Interface swaps in a minibinder against a Fusobacterium DUF3990 domain-containing protein

The target was a DUF3990 domain-containing protein from Fusobacterium.

Target sequence: MSKLIGYHGTFGVDVESIMNNILNDGFTVSEKENEWLGKGIYFFDNDAQAKWWGSVCCKKDKTLKYGIIKVDISYERILDLDNLDDRKRYEEACYEYSKEIRKKKPLFKNVKQAELLMQCLFLSLYKERNNIDVIKKTFNLEKIEKQKYDVLTKTHVQYCVSKEKNISNKCIHYCQGRS

Starting binder sequence: GYEEFRTFRRAFLNALKLAAELLGEDAEVRIHADFDEDGNPIFTLRRMKDADGRAKELVVYFDENGDVKEYRYRRR

In silico complex, binder last:
């Protein structure tokens, strides 16, 4: 049994109520089209990154506040896309999935989303067929040419957690507008 | 294996680049994948009909590295 700490950002007009609902009723699994790692519940690996994300989400609307819920994440099986062996196993499986997709003629809403949607399909298939509890990936926040001599390249790690049962010890870590 | 998937993925990305240029970045497309006698990918990207009722189709052929070998573009 392995454990991680995750930070979940959320926002809304009444963010405290939203967070209390999550504490009482649990997280809702995200299936949005913009989910990089497929269906799941998303967390950052540190609070600073969650705060940055929350502030950006609220920037254009002064009625929005953000909050952060800290959790423990427990898992038996992880797909770590930063690990070379995990990537190779994933890509080997995707070759077999590509044979399935090659027969189906999928419809994509627009060309520029096709790559993201294909990636989400493959990750979802892999997660389902291999009972993956967590998908982990490091994302770069800035373009490489802007930071070519800077070892402080801005990155963040995200966890996509498959099920609410993998999450425990939820607490309010930060709530904007509280004393 | 994983090496074949990387070639497939590279070909797919190159097909999408062509489709963005020839069919439009916002085009709704149906994509069919097949392979030639050497096992190299063939992608057919069909733009769903626009307001004038005409569909556009792009067929892209690839070499063993996933690079574009040739393509055919036509209106239907």
């Amino acid at each position: 049994m392995s454990k991680l700490i995750g930070y979940h950002g959320t926002f809304g007009v009444d963010v405290e109520s939203i967070m209390n609902n999550i504490l009482n009723d649990g997280f809702t699994v995200s299936e949005k089209e913009n989910e990089w790692l497929g269906k799941g519940i998303y967390f950052f690996d540190n609070d600073a990154q969650a705060k940055w994300w929350g502030s950006v989400c609220c920037k254009k609307d002064k009625t929005l506040k953000y909050g952060i819920i800290k959790v423990d994440i427990s898992y038996e099986r992880i797909l770590d896309l930063d690990n070379l062996d995990d990537r190779k196993r994933y890509e080997e499986a995707c070759y077999e999935y590509s044979k399935e997709i090659r027969k189906k003629k999928p419809l994509f809403k627009n060309v520029k989303q096709a790559e993201l949607l294909m990636q989400c399909l493959f990750l979802s298939l892999y997660k389902e067929r291999n009972n993956i509890d967590v998908i982990k990936k490091t994302f770069n926040l800035e373009k490489i040419e802007k930071q070519k001599y800077d070892v402080l390249t801005k990155t963040h790690v995200q966890y996509c957690v498959s099920k609410e049962k993998n999450i425990s010890n939820k607490c309010i870590h930060y709530c904007q507008g509280r004393s | 294996g994983y090496e074949e998937f990387r070639t497939f993925r590279r070909a797919f990305l190159n097909a999408l680049k062509l489709a963005a240029e020839l069919l439009g970045e916002d085009a709704e497309v149906r994509i069919h994948a097949d392979f030639d006698e050497d096992g190299n990918p063939i992608f057919t990207l069909r733009r769903m009909k626009d307001a004038d009722g005409r569909a556009k189709e792009l067929v892209v052929y690839f070499d063993e590295n996933g690079d574009v070998k040739e393509y055919r573009y036509r209106r239907r």

All structures and outcomes described here were predicted by computation, and none was measured in a laboratory.

1. The first trial combined L16E/E28R. L16, in the binder's first helix, lay against target V111, A114 and E115, while E28, in a binder loop, touched target L107 and K109. The variant underperformed the starting design in silico, so the start remained the running best. No reliable bound arrangement emerged. A carboxylate facing two nonpolar side chains and a glutamate was a plausible liability, but the effects of the two swaps could not be separated.

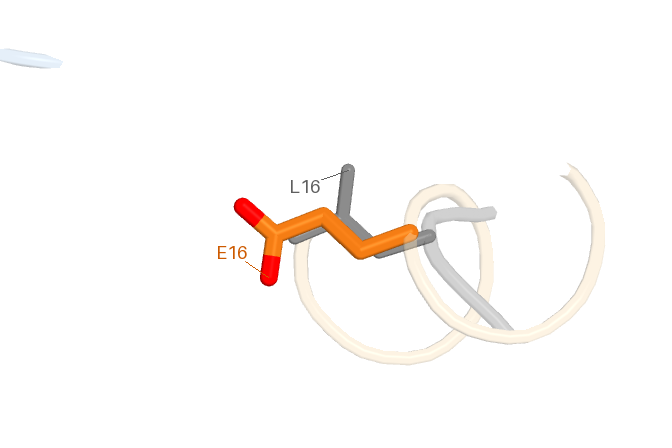
L16E with the old binder overlaid on the new pose, the old side chain in gray and the new in orange; target residues, blue in other close-ups, are too distant to be drawn. Each close-up shows one of several predicted models, with close polar atoms joined by dashes; a bond that most other predictions lack is treated as absent in the text.

2. F35Y added a hydroxyl to a ring in the binder's first strand that rested on target R102. This swap outperformed the running best in silico and was carried forward. Y35 kept the R102 contact, and binder R6 came near the like-charged target R87. Tyrosine may suit this polar spot because it can hydrogen-bond while still offering an aromatic face.

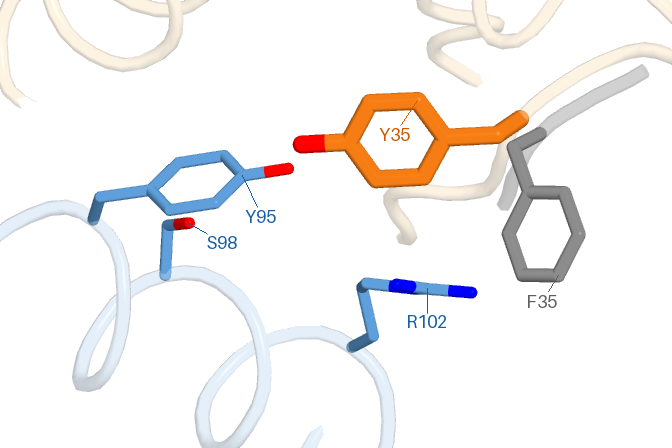
F35Y beside target Y95, S98 and R102.

3. E28V/H32E changed two binder residues near a target loop. E28 had touched target L107 and K109, while H32, in the first strand, had contacted target K105 and hydrogen-bonded to the backbone of target R102. In silico the pair underperformed the running best and was dropped. The binder could not be placed with confidence, which left both the new contacts and the responsible swap uncertain.

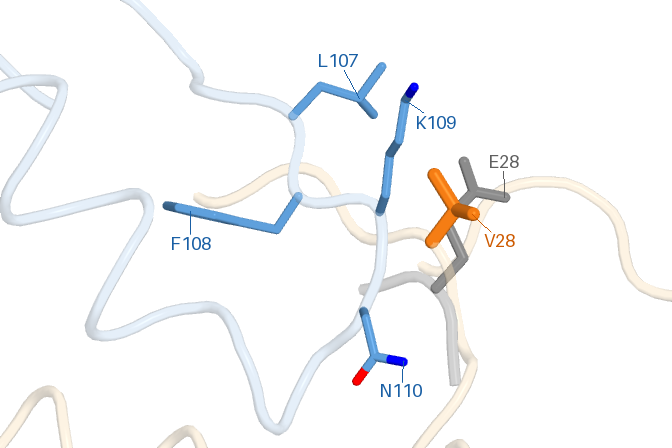
E28V with target L107, F108, K109 and N110.

4. E25D shortened a binder loop residue whose backbone hydrogen-bonded to those of target V111 and K112. It underperformed in silico and was not kept. D25 retained the bond to K112 and added packing and a salt bridge there, but lost the bond to V111. Binder A19 and M48 also parted from target V111 and L107, respectively. The shorter acid may have formed its ion pair at the cost of shifting the loop.

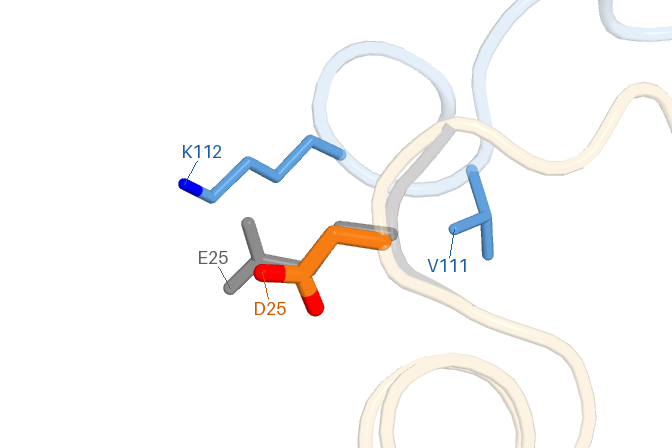
E25D next to target V111 and K112.

5. L13K replaced a leucine in the binder's first helix that leaned on target E115. The variant outperformed the running best by a wide margin in silico and took its place. K13 still lay against E115, though without a salt bridge. Binder R9 lost its own bridge to E115, and binder R6 was no longer close to target R87. Lysine probably complemented the acidic neighbour better than leucine, although the contacts alone did not explain the size of the gain.

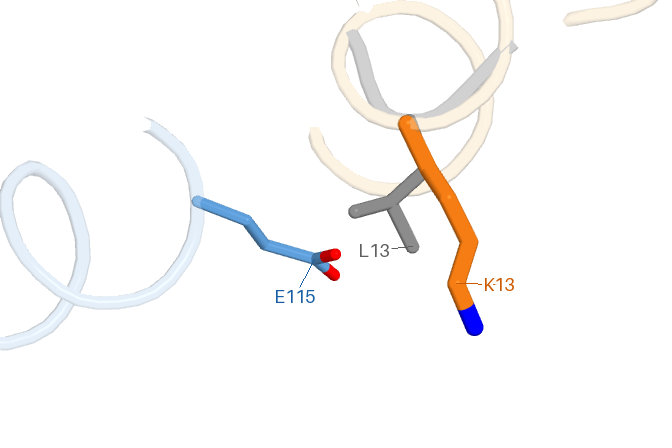
L13K facing target E115.

6. On the running best, now carrying L13K/F35Y, L16F enlarged the helix residue that touched target V111, A114 and E115. It strongly underperformed in silico and was discarded. F16 reached target F108 and kept V111 and A114, but left E115. Binder F8, F12 and I31 gained packing with target I101, F108 and P106, respectively, while binder R6 lost its packing with target E91. Despite the added contacts, the rigid ring may have been too bulky for the helix to sit well.

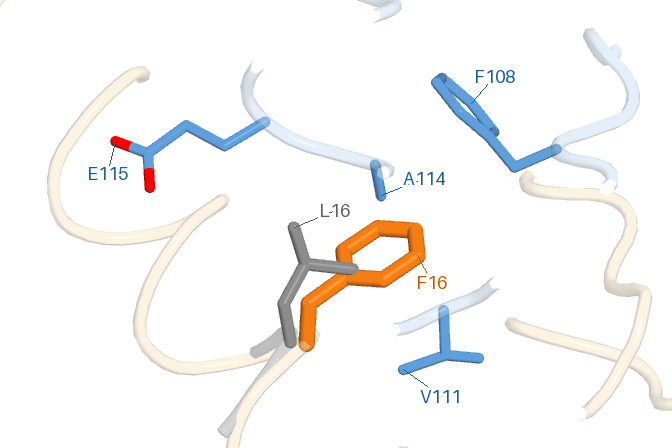
L16F among target F108, V111, A114 and E115.

7. D26I/I31W altered the binder's loop and first strand. D26 had formed a salt bridge with target K112, and I31 had touched target F108 and shared a backbone hydrogen bond with target P106. The combination underperformed the running best heavily in silico. All three interactions disappeared, as did the backbone bond from binder E25 to target V111. I26 instead met target N110, and W31 met target I101 and M118. The large indole may have pried the strand from the target loop, but the missing ion pair could also have mattered.

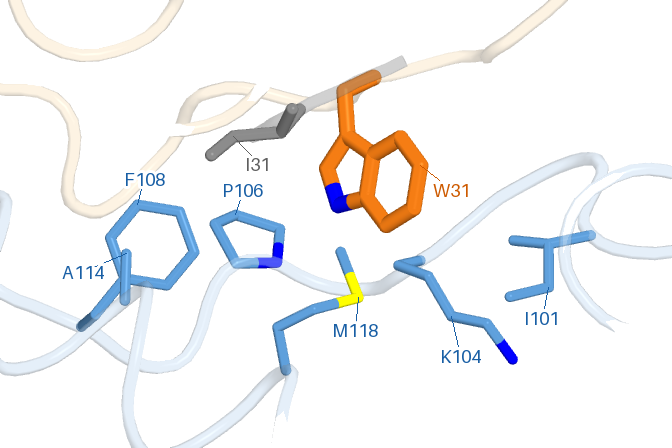
I31W with target I101, K104, P106, F108, A114 and M118.

8. A27I put a branched side chain on a binder loop residue whose backbone bonded to that of target V111. The running best stood, as this variant underperformed in silico. I27 lost the bond and only grazed target residues F108 to V111. Binder E25 traded its backbone bond to target K112 for side-chain contacts, including a salt bridge. A small residue at position 27 probably let the two backbones approach closely.

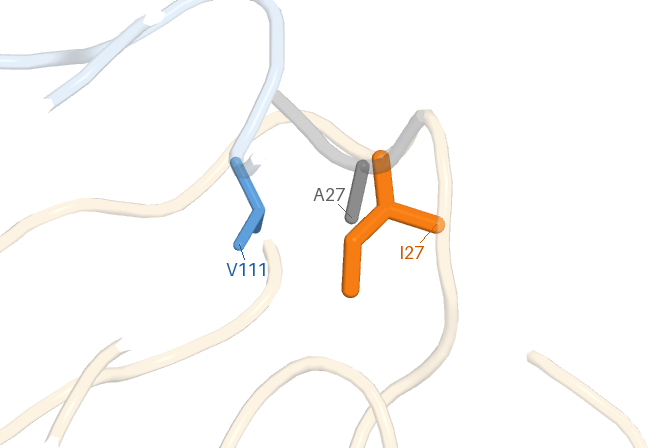
A27I near target V111.

9. K13N/R30I removed two positive charges from the binder. K13 had rested on target E115, while R30, in the first strand, had lain along target K105 and L107 and bonded to the K105 backbone. In silico the variant underperformed by a large margin and was set aside. N13 touched and hydrogen-bonded to E115, whereas I30 kept only the packing with K105. Either the lost charge beside E115 or the reduced contact with the target loop could have been responsible.

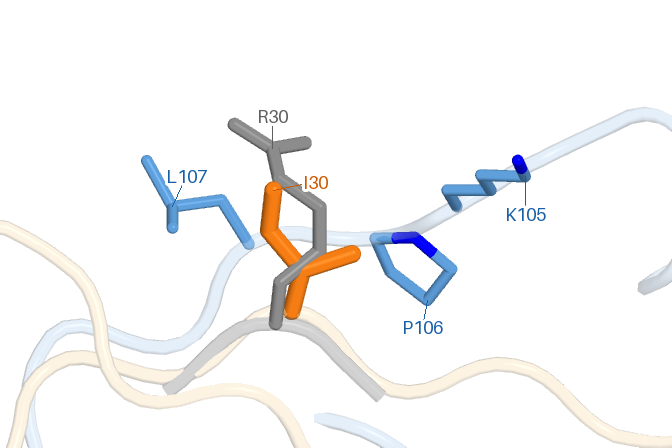
R30I alongside target K105, P106 and L107.

10. F12I replaced an aromatic residue of the binder's first helix that sat on target A114 and M118. This trial underperformed the running best in silico. I12 reached only M118, and binder L16 lost contact with target V111. Isoleucine was probably too small to cover this nonpolar patch.

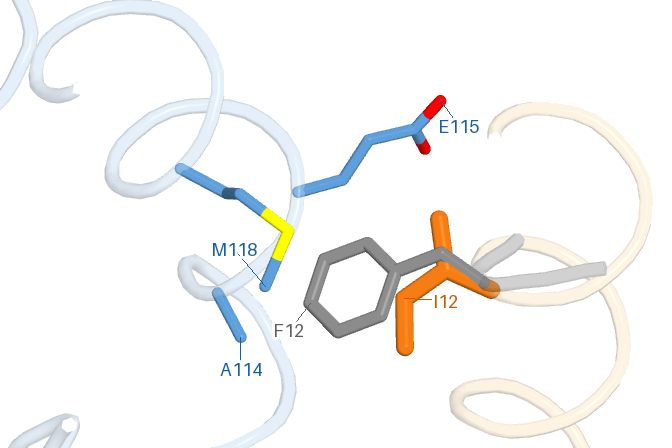
F12I opposite target A114, E115 and M118.

11. G1Y added a ring at the binder's N-terminus, where glycine had only brushed target E91, E92 and Y95. It underperformed sharply in silico and was not retained. Y1 made only marginal contact with E92 and Y95, while binder Y2 and R6 lost their packing with target E92 and E91, respectively. The extra bulk may have disturbed the start of the helix while adding little of its own.

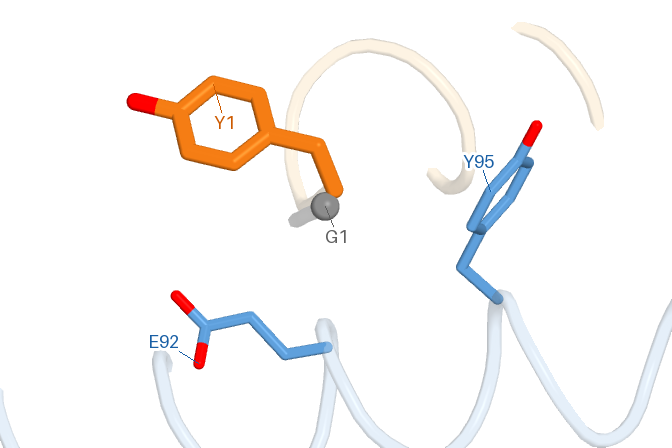
G1Y beside target E92 and Y95.

12. G1R replaced the same glycine, which skirted target E91, E92 and Y95, with a long basic residue. The swap underperformed the running best in silico. R1 lay on Y95 and formed a salt bridge with target E96, but binder R6 again lost its packing with E91. Both swaps at this position may have displaced the helix, with arginine's new contacts offsetting part of the cost.

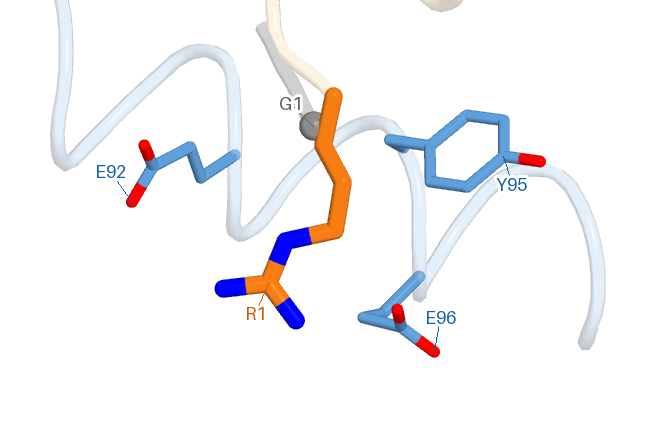
G1R with target E92, Y95 and E96.

13. L16M/A33R changed the binder's helix and strand together. L16 had contacted target V111, A114 and E115, and A33 had scarcely reached target I101 and R102. The pair underperformed in silico, leaving the running best unchanged. M16 kept V111 and A114 but not E115, and R33 lay against R102. Hydrogen bonds from binder H32 to target R102 and from binder Y35 to target S98 were lost. Crowding two arginines together may have been unfavorable, though a cost from methionine could not be excluded.

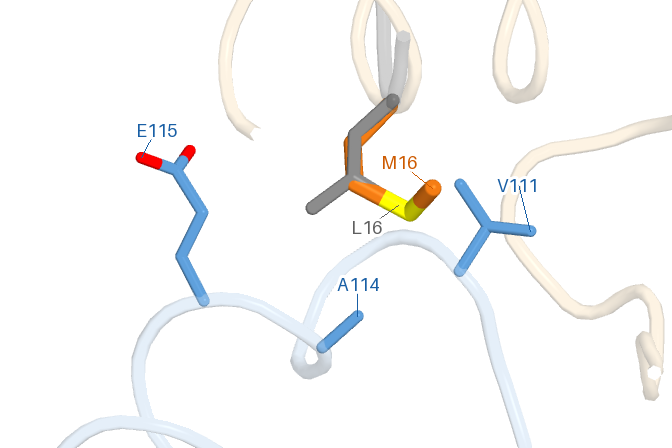
L16M against target V111, A114 and E115.

14. E25T removed the charge from the loop residue that paired its backbone with target V111 and K112. In silico it underperformed the running best. T25 preserved both hydrogen bonds, and binder K13 gained a salt bridge with target E115, so the contacts did not explain the result. Together with E25D, it suggested that both the length and the charge of glutamate mattered here.

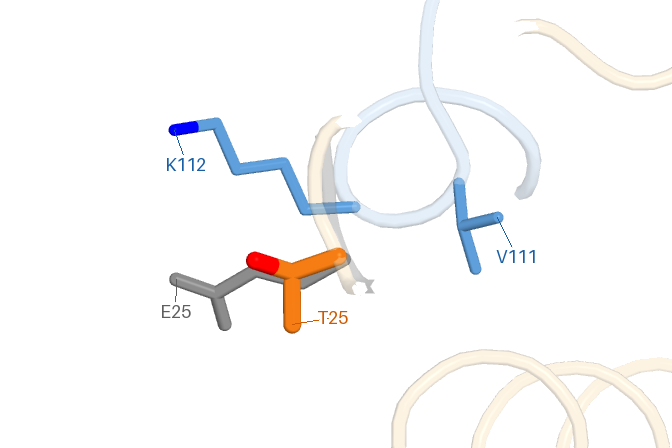
E25T next to target V111 and K112.

15. Y2F took the hydroxyl from a residue at the start of the binder's first helix that touched target K88, E91 and E92. The variant underperformed in silico and was dropped. F2 touched the same three residues, offering no clear cause. A wholly nonpolar ring may have been less suited to such charged surroundings.

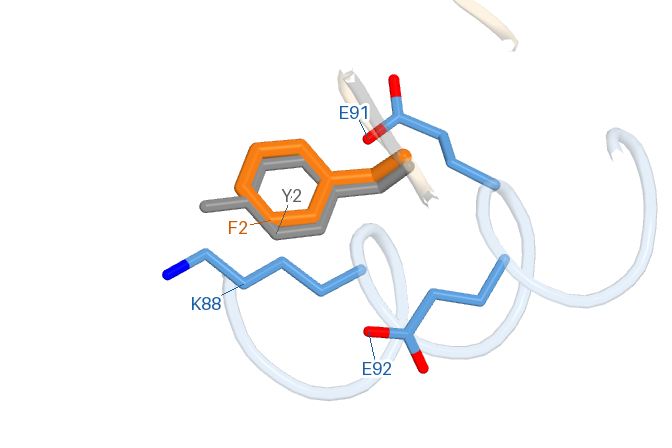
Y2F among target K88, E91 and E92.

16. K13E reversed the charge of the helix residue resting on target E115. It greatly underperformed the running best in silico. E13 stayed against E115, bringing two carboxylates together. Repulsion was the likely reason, consistent with the advantage of lysine over leucine at this position.

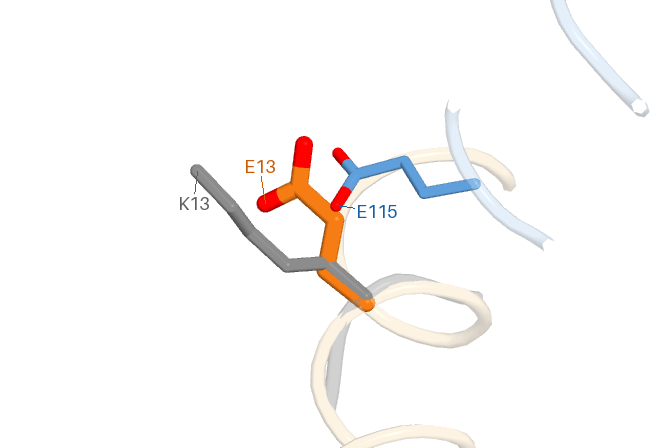
K13E facing target E115.

17. R6F replaced an arginine in the binder's first helix that both lay against target E91 and formed a salt bridge with it. In silico this swap underperformed severely and was not kept. F6 found no consistent partner on the target. The ion pair was probably important, and a phenyl ring could not reproduce it.

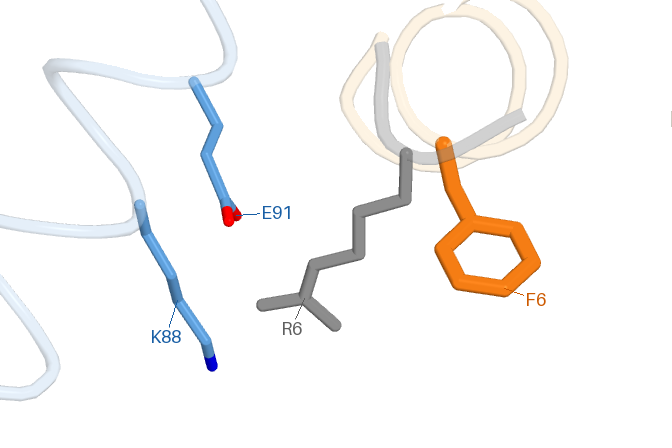
R6F with target K88 and E91.

18. Y2R/I31L changed two separate parts of the interface. Binder Y2 had touched target K88, E91 and E92, while binder I31 had touched target F108 and bonded to the backbone of target P106. The pair outperformed the running best in silico and was carried forward. R2 kept all three neighbours and added a salt bridge with E91. L31 preserved the backbone bond and the F108 contact while adding packing with target I101 and P106. Binder F12 and V29 also gained packing with F108, although a few contacts elsewhere lapsed, including the bond from binder H32 to target R102. Better charge matching and fuller nonpolar packing were both plausible, but neither swap was tested alone.

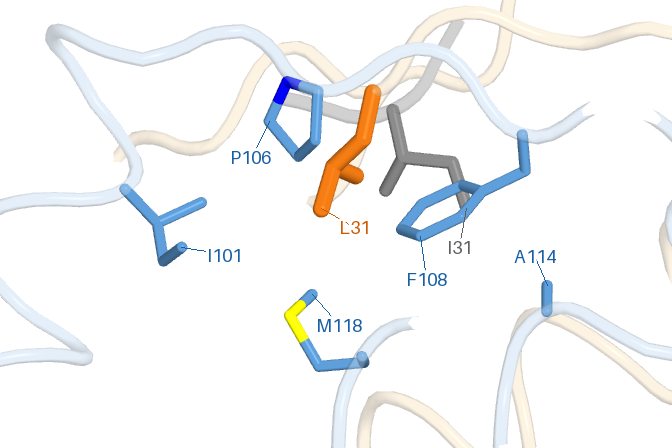
I31L surrounded by target I101, P106, F108, A114 and M118.

The best design overall carried Y2R/L13K/I31L/F35Y. It far outperformed the start in silico, and its interface was predicted with confidence.

Final binder sequence: GREEFRTFRRAFKNALKLAAELLGEDAEVRLHADYDEDGNPIFTLRRMKDADGRAKELVVYFDENGDVKEYRYRRR

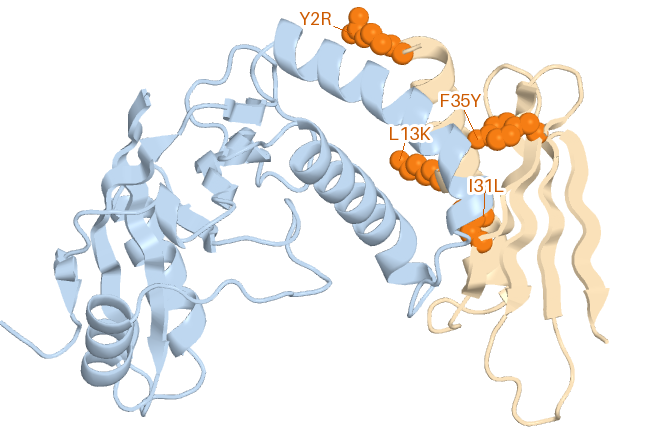
The whole final complex, with the target in pale blue, the binder in pale orange and the side chains that differ from the start as orange spheres.

Against this target, the predictions favored a binder helix with basic side chains facing the target's acids: R6 at target E91, K13 at target E115 and, with less certainty, R2 at target E91. Binder F5, F8, F12 and L16 covered a largely nonpolar target surface that included C94, Y95, A114, M118 and F122. Phenylalanine was preferred to isoleucine at position 12, leucine to phenylalanine at 16, and glycine to either larger residue at the N-terminus.

The predictions also favored intact backbone pairing between binder positions 25, 27, 29 and 31 and the target stretch from P106 to K112. This went with glutamate at 25, a small residue at 27 and medium-sized aliphatic residues at 29 and 31. Nearby, binder D26 paired with target K112, and binder R30 and Y35 bonded to the backbones of target K105 and S98, respectively. Disfavored changes included an acid facing target E115, removal of the charge at binder position 6, and added bulk at 1, 16, 27 and possibly 31. Extra contacts or salt bridges did not by themselves make a design better, and every variant seen to lose a backbone-to-backbone hydrogen bond underperformed in silico.